The target is N-acylglucosamine 2-epimerase from the elephant shark, Callorhinchus milii, and the sequence used here may be a single domain of it. The site is a helical surface bordered by loops, with both nonpolar and charged side chains.

Target sequence: CVSHRGFFTCLSQDGSCYDDLKYIWLQGRQVWTYCHLYRNVERFHTPEILNAAIKGGAFLLSHARVSPGSRKCAFVVRRGGAAVKVQRSMFSECFYVLAMDELWRVTGEERYKVRERD

Starting binder, an 80-residue minibinder: DKYEAYARLYQEADEMIEELAEQLEESDDEDVKEEIRMMIDFFYEIIEFFEYDHDHSERTVVAIARIMRDAVDDFMRENQ

In silico complex, binder last:
């Protein structure tokens, strides 16, 4: 089993995760985690966790993709959604797909359903 | 079927990790090496996520595998 420690240590932004910047892969992972907790851990099956996941999902739907219809995701955006960095988009794209799949499994809403083009 | 997609993801991830490991040993550029290490670490994380949860749809698993392969191919092309 691979340690989670190595993954996040390598992907950390040197402790400069600041108020104005949103890293898309971290947002996607947060949504995934909240959905996973909501589905699988009774203590976290609460409206607060679900609402947090849905808010994160709305942000991703609005701002993660570089343009409407594009599979490519930004790596970092500003708090209002303006793209700052697009390099290394694979991390963002994978976590976007995972987050959307979890949101679909939790909500059943078609807007989250993963498509072949994703 | 879904379980075939999982098996293919694991196989393709292993192949991509081997490709990246070869490039890591051949490169003298520290920025390139860092990118390779990050990709390898990410692929291990993805494998672990899917080992813990077999309920992902075939479309999701296939999408992840495609994204990973495209990223490796783009990386190799850009650093030739």
């Amino acid at each position: 089993c691979v340690s989670h420690r190595g993954f996040f240590t390598c992907l950390s932004q040197d402790g400069s995760c600041y108020d104005d910047l949103k890293y898309i892969w971290l947002q996607g992972r947060q949504v995934w985690t909240y959905c996973h907790l909501y589905r699988n851990v009774e203590r976290f099956h609460t409206p607060e966790i679900l609402n947090a996941a849905i808010k994160g999902g709305a942000f991703l739907l609005s701002h993660a993709r570089v343009s409407p219809g594009s599979r490519k995701c930004a790596f970092v955006v500003r708090r209002g959604g303006a793209a700052v960095k697009v390099q290394r988009s694979m991390f963002s794209e994978c976590f976007y797909v995972l987050a959307m799949d979890e949101l679909w499994r939790v909500t059943g809403e078609e807007r989250y359903k993963v498509r072949e083009r994703d | 079927d879904k379980y075939e997609a999982y098996a293919r993801l694991y196989q393709e991830a292993d192949e991509m990790i081997e490709e990246l490991a070869e490039q890591l040993e051949e490169s003298d550029d520290e920025d390139v090496k860092e990118e390779i290490r990050m990709m390898i670490d990410f692929f291990y994380e993805i494998i672990e996520f899917f080992e813990y949860d077999h309920d992902h749809s075939e479309r999701t698993v296939v999408a992840i595998a495609r994204i990973m392969r495209d990223a490796v191919d783009d990386f190799m092309r850009e650093n030739q």

Every structure and every effect on binding here is a computer model's judgment, not a measurement. Each trial mutates the binder and is compared with the incumbent, the best design so far.

Trial 1 makes Y44→M/I46→K in the binder's second helix. Y44 has no lasting target contact, and I46 only grazes target C94 and L98. Do such lightly engaged positions matter?

Prediction: The pair is predicted to destabilize the complex greatly, and no reliable pose emerges. Lysine may put a charge too near a nonpolar surface, or either mutation may disturb the binder's fold.

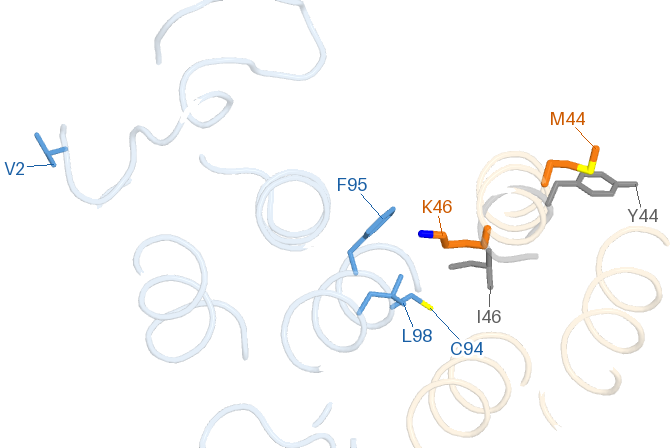
Y44→M/I46→K near target C94, F95 and L98, with old side chains gray, new ones orange and target residues blue. Throughout, dashed lines are the polar contacts of just the one model drawn; the discussion ignores those that don't recur across predictions.

Trial 2 makes D41→V/E48→T/I67→R. Binder D41 and E48 stay clear of the target, while I67, in the third helix, rests on target M90, E93 and C94. How does this set compare?

Prediction: It is far inferior by the score, with no dependable placement. Arginine could in principle pair with target E93, but losing isoleucine's nonpolar packing is a plausible cause of the drop.

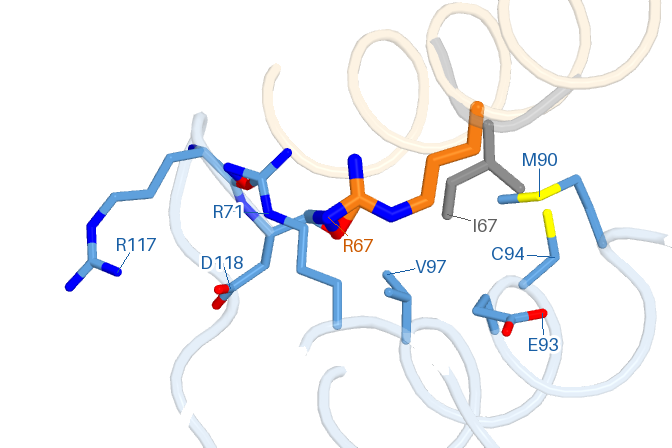
I67→R beside target R71, M90, E93 and C94.

Trial 3 makes E35→L/T60→W/A71→P. Binder E35 forms a salt bridge with target R88, T60 hydrogen-bonds to target D101, and A71 touches target M90. What follows from making all three less able to bond through polar groups?

Prediction: Binding is predicted to diminish sharply, and the pose is uncertain. Each mutation is suspect: leucine cannot form the salt bridge, tryptophan needs much more room, and proline interrupts helical hydrogen bonding.

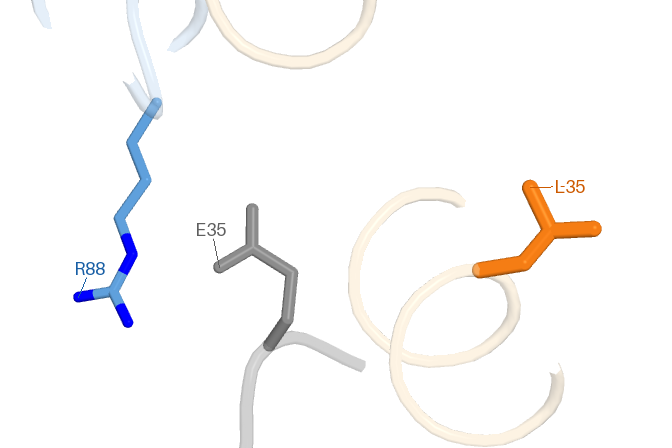
E35→L and target R88, with the two designs superimposed.

Trial 4 makes F42→L/D55→L. Binder F42 lies against target M90, F91, C94 and F95, and the loop residue D55 pairs with target R105. What do two leucines do here?

Prediction: They are predicted to destabilize the complex severely, leaving no trustworthy pose. Leucine probably covers less of the nonpolar patch than the phenyl ring does, though a salt bridge is removed too.

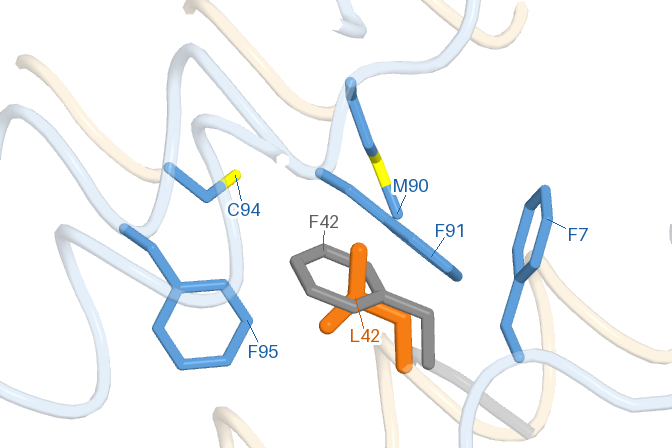
F42→L among target M90, F91, C94 and F95.

Trial 5 makes Y44→I/I67→L/A71→M. Binder Y44 is away from the interface, while I67 and A71 both meet target M90. How does a different set of nonpolar shapes fare?

Prediction: The variant is inferior by the score, and its placement is unresolved. Shape may matter as well as hydrophobicity around target M90, but Y44→I could also contribute.

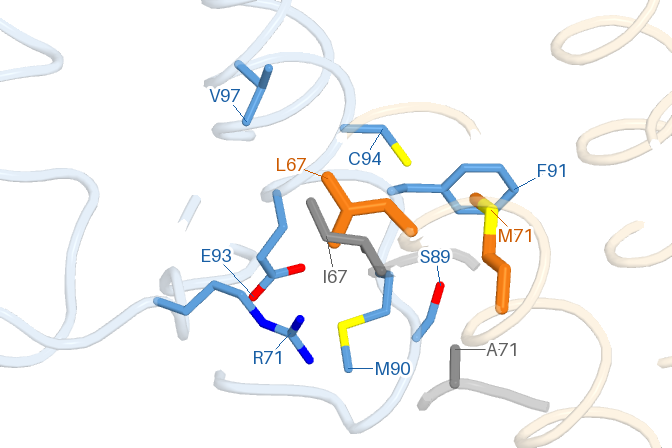
I67→L/A71→M around target M90, E93 and C94.

Trial 6 makes H56→Y/T60→A. Binder H56, in the loop between the second and third helices, hydrogen-bonds to target D101, as does T60. What happens when both are replaced?

Prediction: The pair is predicted to boost binding and becomes the incumbent. Y56 hydrogen-bonds to target W32 and E102, and its ring lies on target L98, D101 and E102. A60 still touches D101, which now takes hydrogen bonds from the side chain and backbone of binder S57. Tyrosine seems to suit this mixed surface by offering both a ring and a hydroxyl, and alanine may let the loop settle closer.

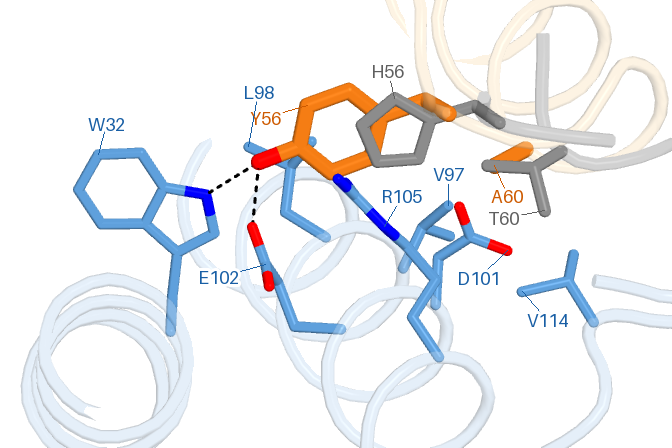
H56→Y/T60→A with target W32, L98, D101 and E102.

Trial 7 makes A60→Y/D74→P. Binder A60 sits against target D101, and D74 brushes target K72 and R88. How does the third helix respond?

Prediction: A large loss of binding is predicted, with no convincing pose. Tyrosine may be too bulky for this close approach, and proline may bend the helix.

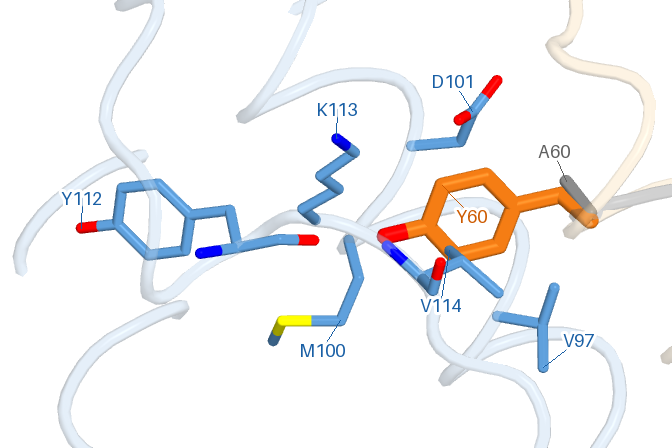
A60→Y near target V97, D101 and V114, with the two designs superimposed.

Trial 8 makes Y52→H/D55→I in the binder's loop. Y52 makes no regular target contact, and D55 has its salt bridge to target R105. How much is that charge pair worth?

Prediction: The score is essentially unchanged, so the incumbent stays. H52 remains unengaged, while I55 leans on target R105 and hydrogen-bonds to it through the backbone. Binder D53 also loses its salt bridges to target R39 and R105, so packing apparently can substitute for charge pairing here. This points to F42→L as the likelier problem in trial 4.

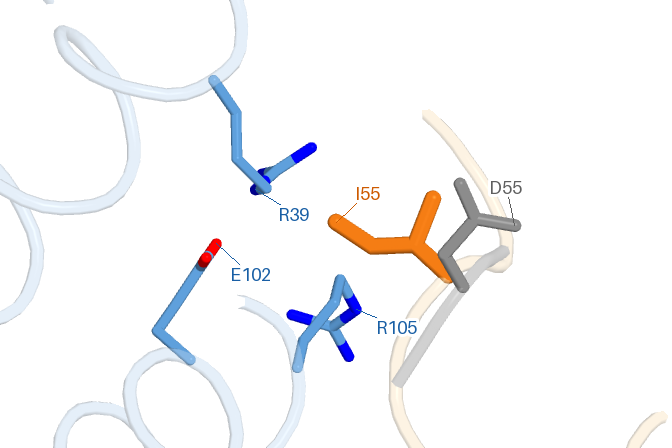
D55→I beside target R39, E102 and R105.

Trial 9 makes F50→M/A63→Q. Binder F50 contacts target L98, and A63 contacts target V97. What do two flexible side chains bring?

Prediction: The variant is about level by the score and is not kept. Both contacts survive, and Q63 adds a hydrogen bond to the backbone of target R115, while binder E78 loses its salt bridge to target R88. Both positions seem to tolerate these uncharged replacements.

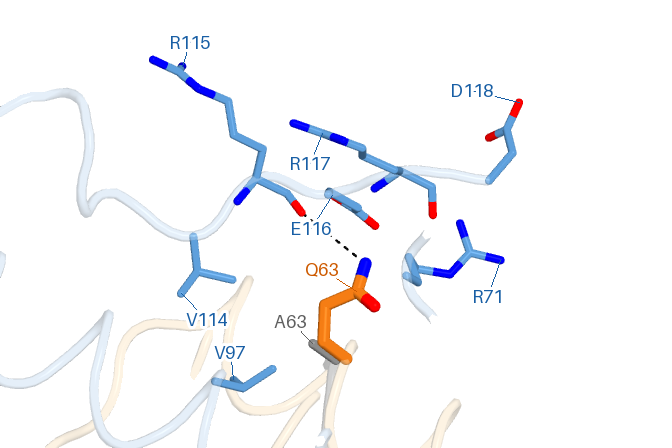
A63→Q near target V97, V114 and R115.

Trial 10 makes M38→K/R66→E. Binder M38 rests on target F91. R66 lies against the like-charged target R71 and hydrogen-bonds to the backbone of target D118. Which way do these charge changes move the result?

Prediction: They are predicted to stabilize the complex, and both are carried forward. E66 forms salt bridges with target R71 and R117, while K38 hardly reaches F91. Turning repulsion into attraction is the likely benefit, although the mutations are not tested separately.

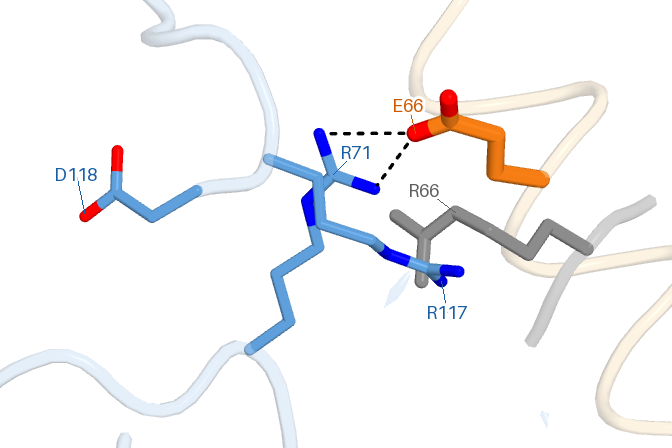
R66→E with target R71, R117 and D118.

Trial 11 makes F42→R/Y56→T/A63→K. Binder F42 covers the patch around target M90 and F91, Y56 bonds to target W32 and E102, and A63 touches target V97. How does a more polar face compare?

Prediction: It is much inferior by the score, and the model finds no firm pose. Two interface rings vanish, and lysine brings positive charge toward the target's arginine-rich loops. Any of these could be responsible.

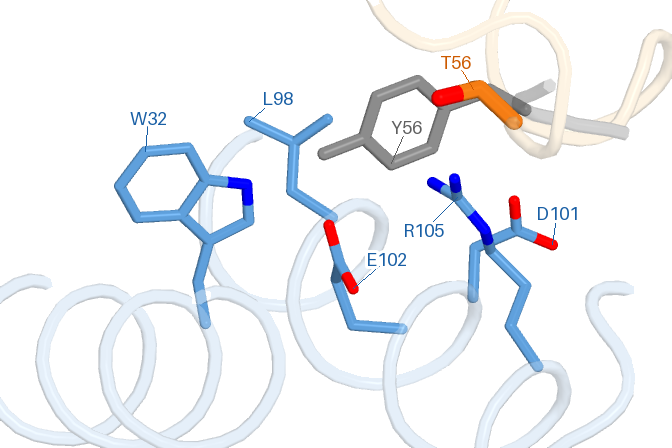
Y56→T near target W32, L98 and E102, with the two designs superimposed.

Trial 12 makes D53→A/A60→G. Binder D53 pairs with target R39 and R105 but also sits near the like-charged E102, and A60 touches target D101. What does trimming both do?

Prediction: It is predicted to diminish binding. The pose shifts, A53 loses touch with the target, and G60 only skims target L98 and D101. Binder F42 leaves target F91, C94 and F95, while binder E45 and I46 pick up contacts around target M90. Lost salt bridges and a more flexible helix may both loosen the original arrangement.

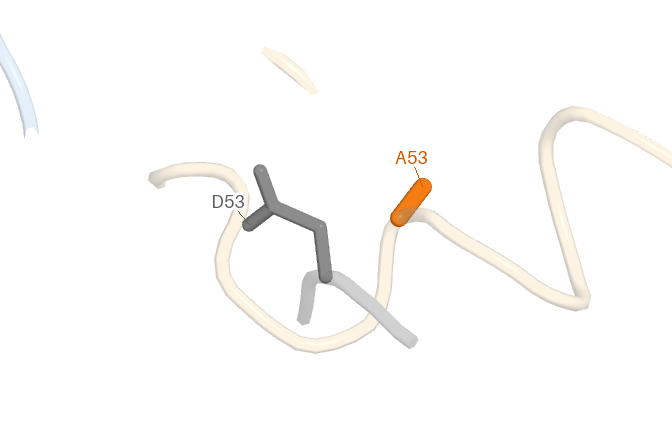
D53→A with the two designs superimposed and no target residue near enough to draw.

Trial 13 makes Y56→K/A60→M. Binder Y56 spans target W32, L98, D101 and E102, with A60 alongside on D101. What is the effect of two long side chains?

Prediction: The complex is predicted to be strongly destabilized. K56 pairs with target E102 but approaches positive R105, and M60 reaches target V97, L98, D101 and V114. Meanwhile binder F50 leaves L98, A63 leaves V97, and S57 loses its backbone bond to D101. Methionine may prop the surfaces apart, and the new salt bridge seems a poor trade for the ring.

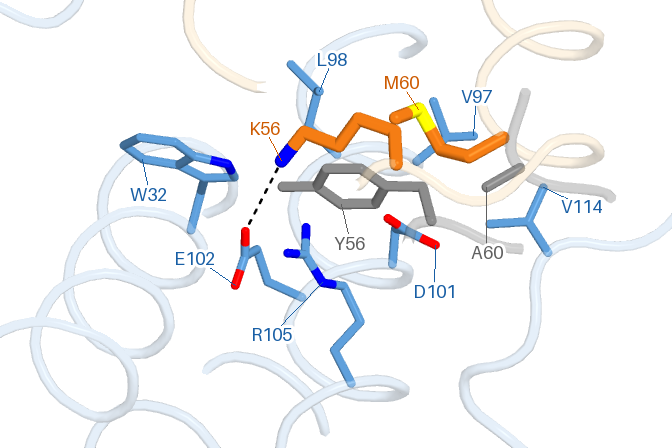
Y56→K/A60→M among target V97, L98, D101, E102 and R105.

Trial 14 makes D53→S/D70→E. Binder D53 has salt bridges to target R39 and R105, and D70 has one to target R117. How do these modest changes fare?

Prediction: Binding is predicted to diminish. Neither new residue holds a target contact. Glutamate keeps the charge but may have the wrong reach, and unlike trial 8, no new packing offsets the lost charge pairs.

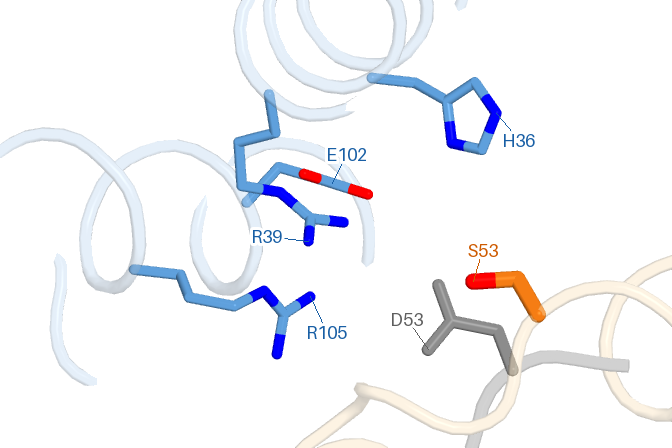
D53→S near target R39, E102 and R105.

Trial 15 makes F49→E/Y56→Q/A71→M. Binder F49 and Y56 both meet target W32 and L98, and A71 meets target M90. What comes of replacing all three?

Prediction: The design is far inferior by the score and has no credible pose. Stripping both rings from the surface around target L98 is a likely cause, and methionine may also crowd M90.

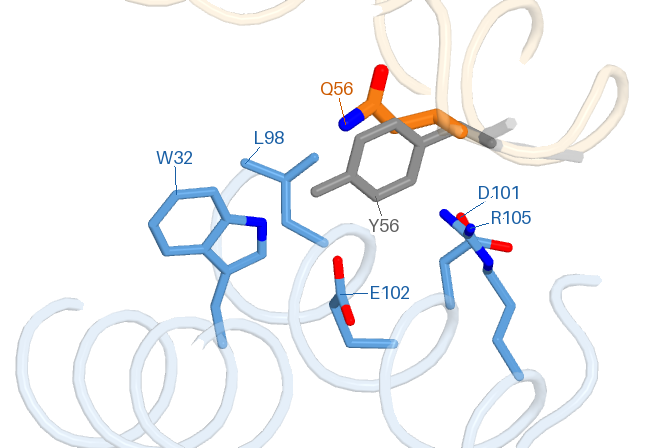
Y56→Q beside target W32, L98, D101 and E102.

Trial 16 makes F43→G/D55→Y/R59→M. Binder F43 rests on target M90, D55 now only grazes target R105, and R59 touches target V114 close to the like-charged K113. What is the net effect?

Prediction: The trio is predicted to boost binding and becomes the incumbent. Y55 both packs against and hydrogen-bonds to target R39, E102 and R105. M59 lies on target V114 and E116 without the charge repulsion. G43 makes no contact, but binder M16 now reaches M90. Binder D53 loses its bridge to R39, and F42 slips off target F95. Tyrosine's grip on the charged cluster looks the likeliest gain, though no mutation is isolated.

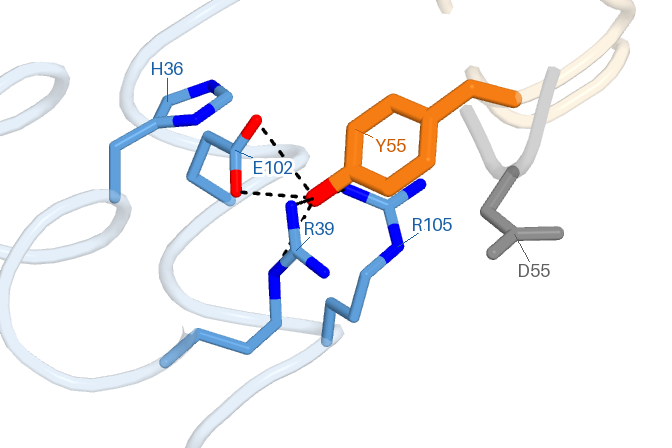
D55→Y with target R39, E102 and R105.

Trial 17 makes A63→R/I67→V. Binder A63 touches target R71 and V97, and I67 touches target R71, M90, E93 and C94. What happens when one grows and the other shrinks?

Prediction: The pair is predicted to destabilize the complex heavily. R63 reaches target V97 and V114 but also meets the like-charged R117. V67 keeps its contacts except R71, and binder E66 loses its salt bridge to R71. Since glutamine is tolerated at 63, positive charge seems a likelier fault than length alone, with valine's smaller size a possible contributor.

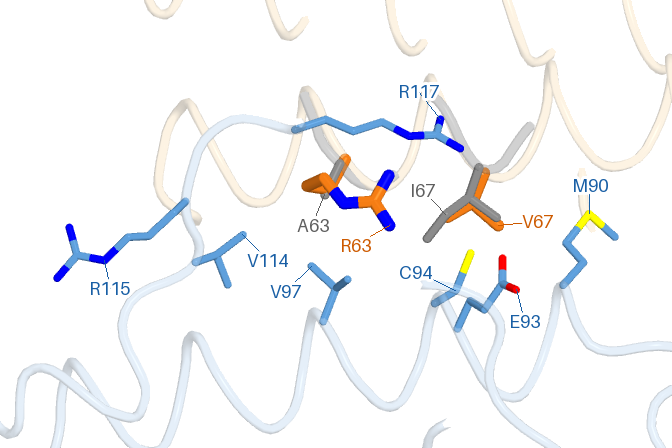
A63→R/I67→V near target M90, C94, V97 and R117.

Trial 18 makes F75→L/N79→D near the binder's C terminus. F75 lies on target R88, which N79 just brushes. How does this edge of the interface respond?

Prediction: The variant is inferior by the score and is dropped. L75 still contacts target R88, D79 forms no salt bridge, and binder A63 loses target R71, while a few contacts appear elsewhere. A flat ring may suit arginine better than leucine does, but the contacts give no clear explanation.

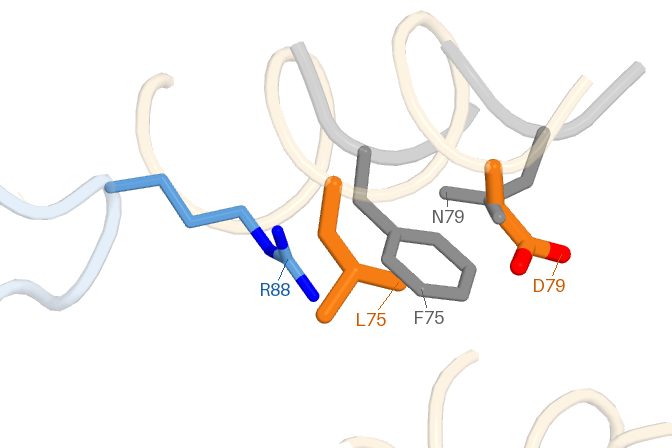
F75→L/N79→D beside target R88.

The best design is the one from trial 16, which carries M38→K/F43→G/D55→Y/H56→Y/R59→M/T60→A/R66→E. It is far superior to the start by the score, and its interface is modelled with confidence.

Final sequence: DKYEAYARLYQEADEMIEELAEQLEESDDEDVKEEIRKMIDFGYEIIEFFEYDHYYSEMAVVAIAEIMRDAVDDFMRENQ

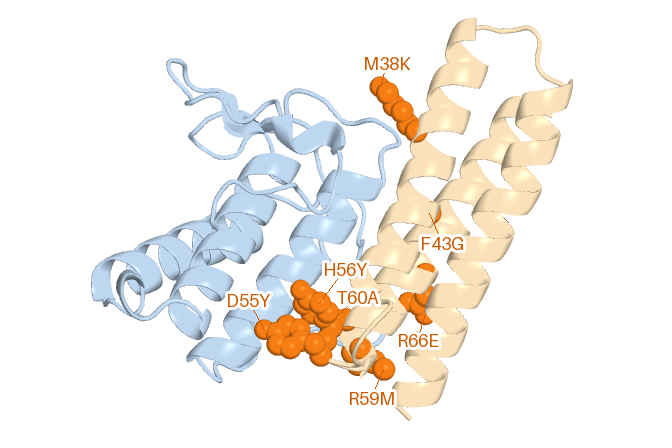
The whole final complex, with the target pale blue, the binder pale orange and side chains that differ from the start as orange spheres.

The predictions favor nonpolar cover along target M90, F91, C94, V97 and L98, supplied by binder F42, F49, I64 and I67, with phenylalanine or methionine at 50. In the binder's loop they favor tyrosines: Y56 by target W32 and L98, and Y55 on target R39, E102 and R105. Next to these, S57 hydrogen-bonds to target D101, and M59 lies on target V114. Alanine is preferred at the close approaches, 60 and 71. Acidic E66 and D70 suit target R71 and R117, and E35, E78 and F75 engage target R88.

The predictions disfavor removing the rings at 42, 49 or 56, reshaping I67, putting bulk at 60 or 71, and placing proline or glycine where the third helix meets the target. They also disfavor positive charge at 63 or 66, and giving up salt bridges with nothing in their place. Because the mutations all come in groups, these preferences are inferences from combinations, firmest where several trials agree.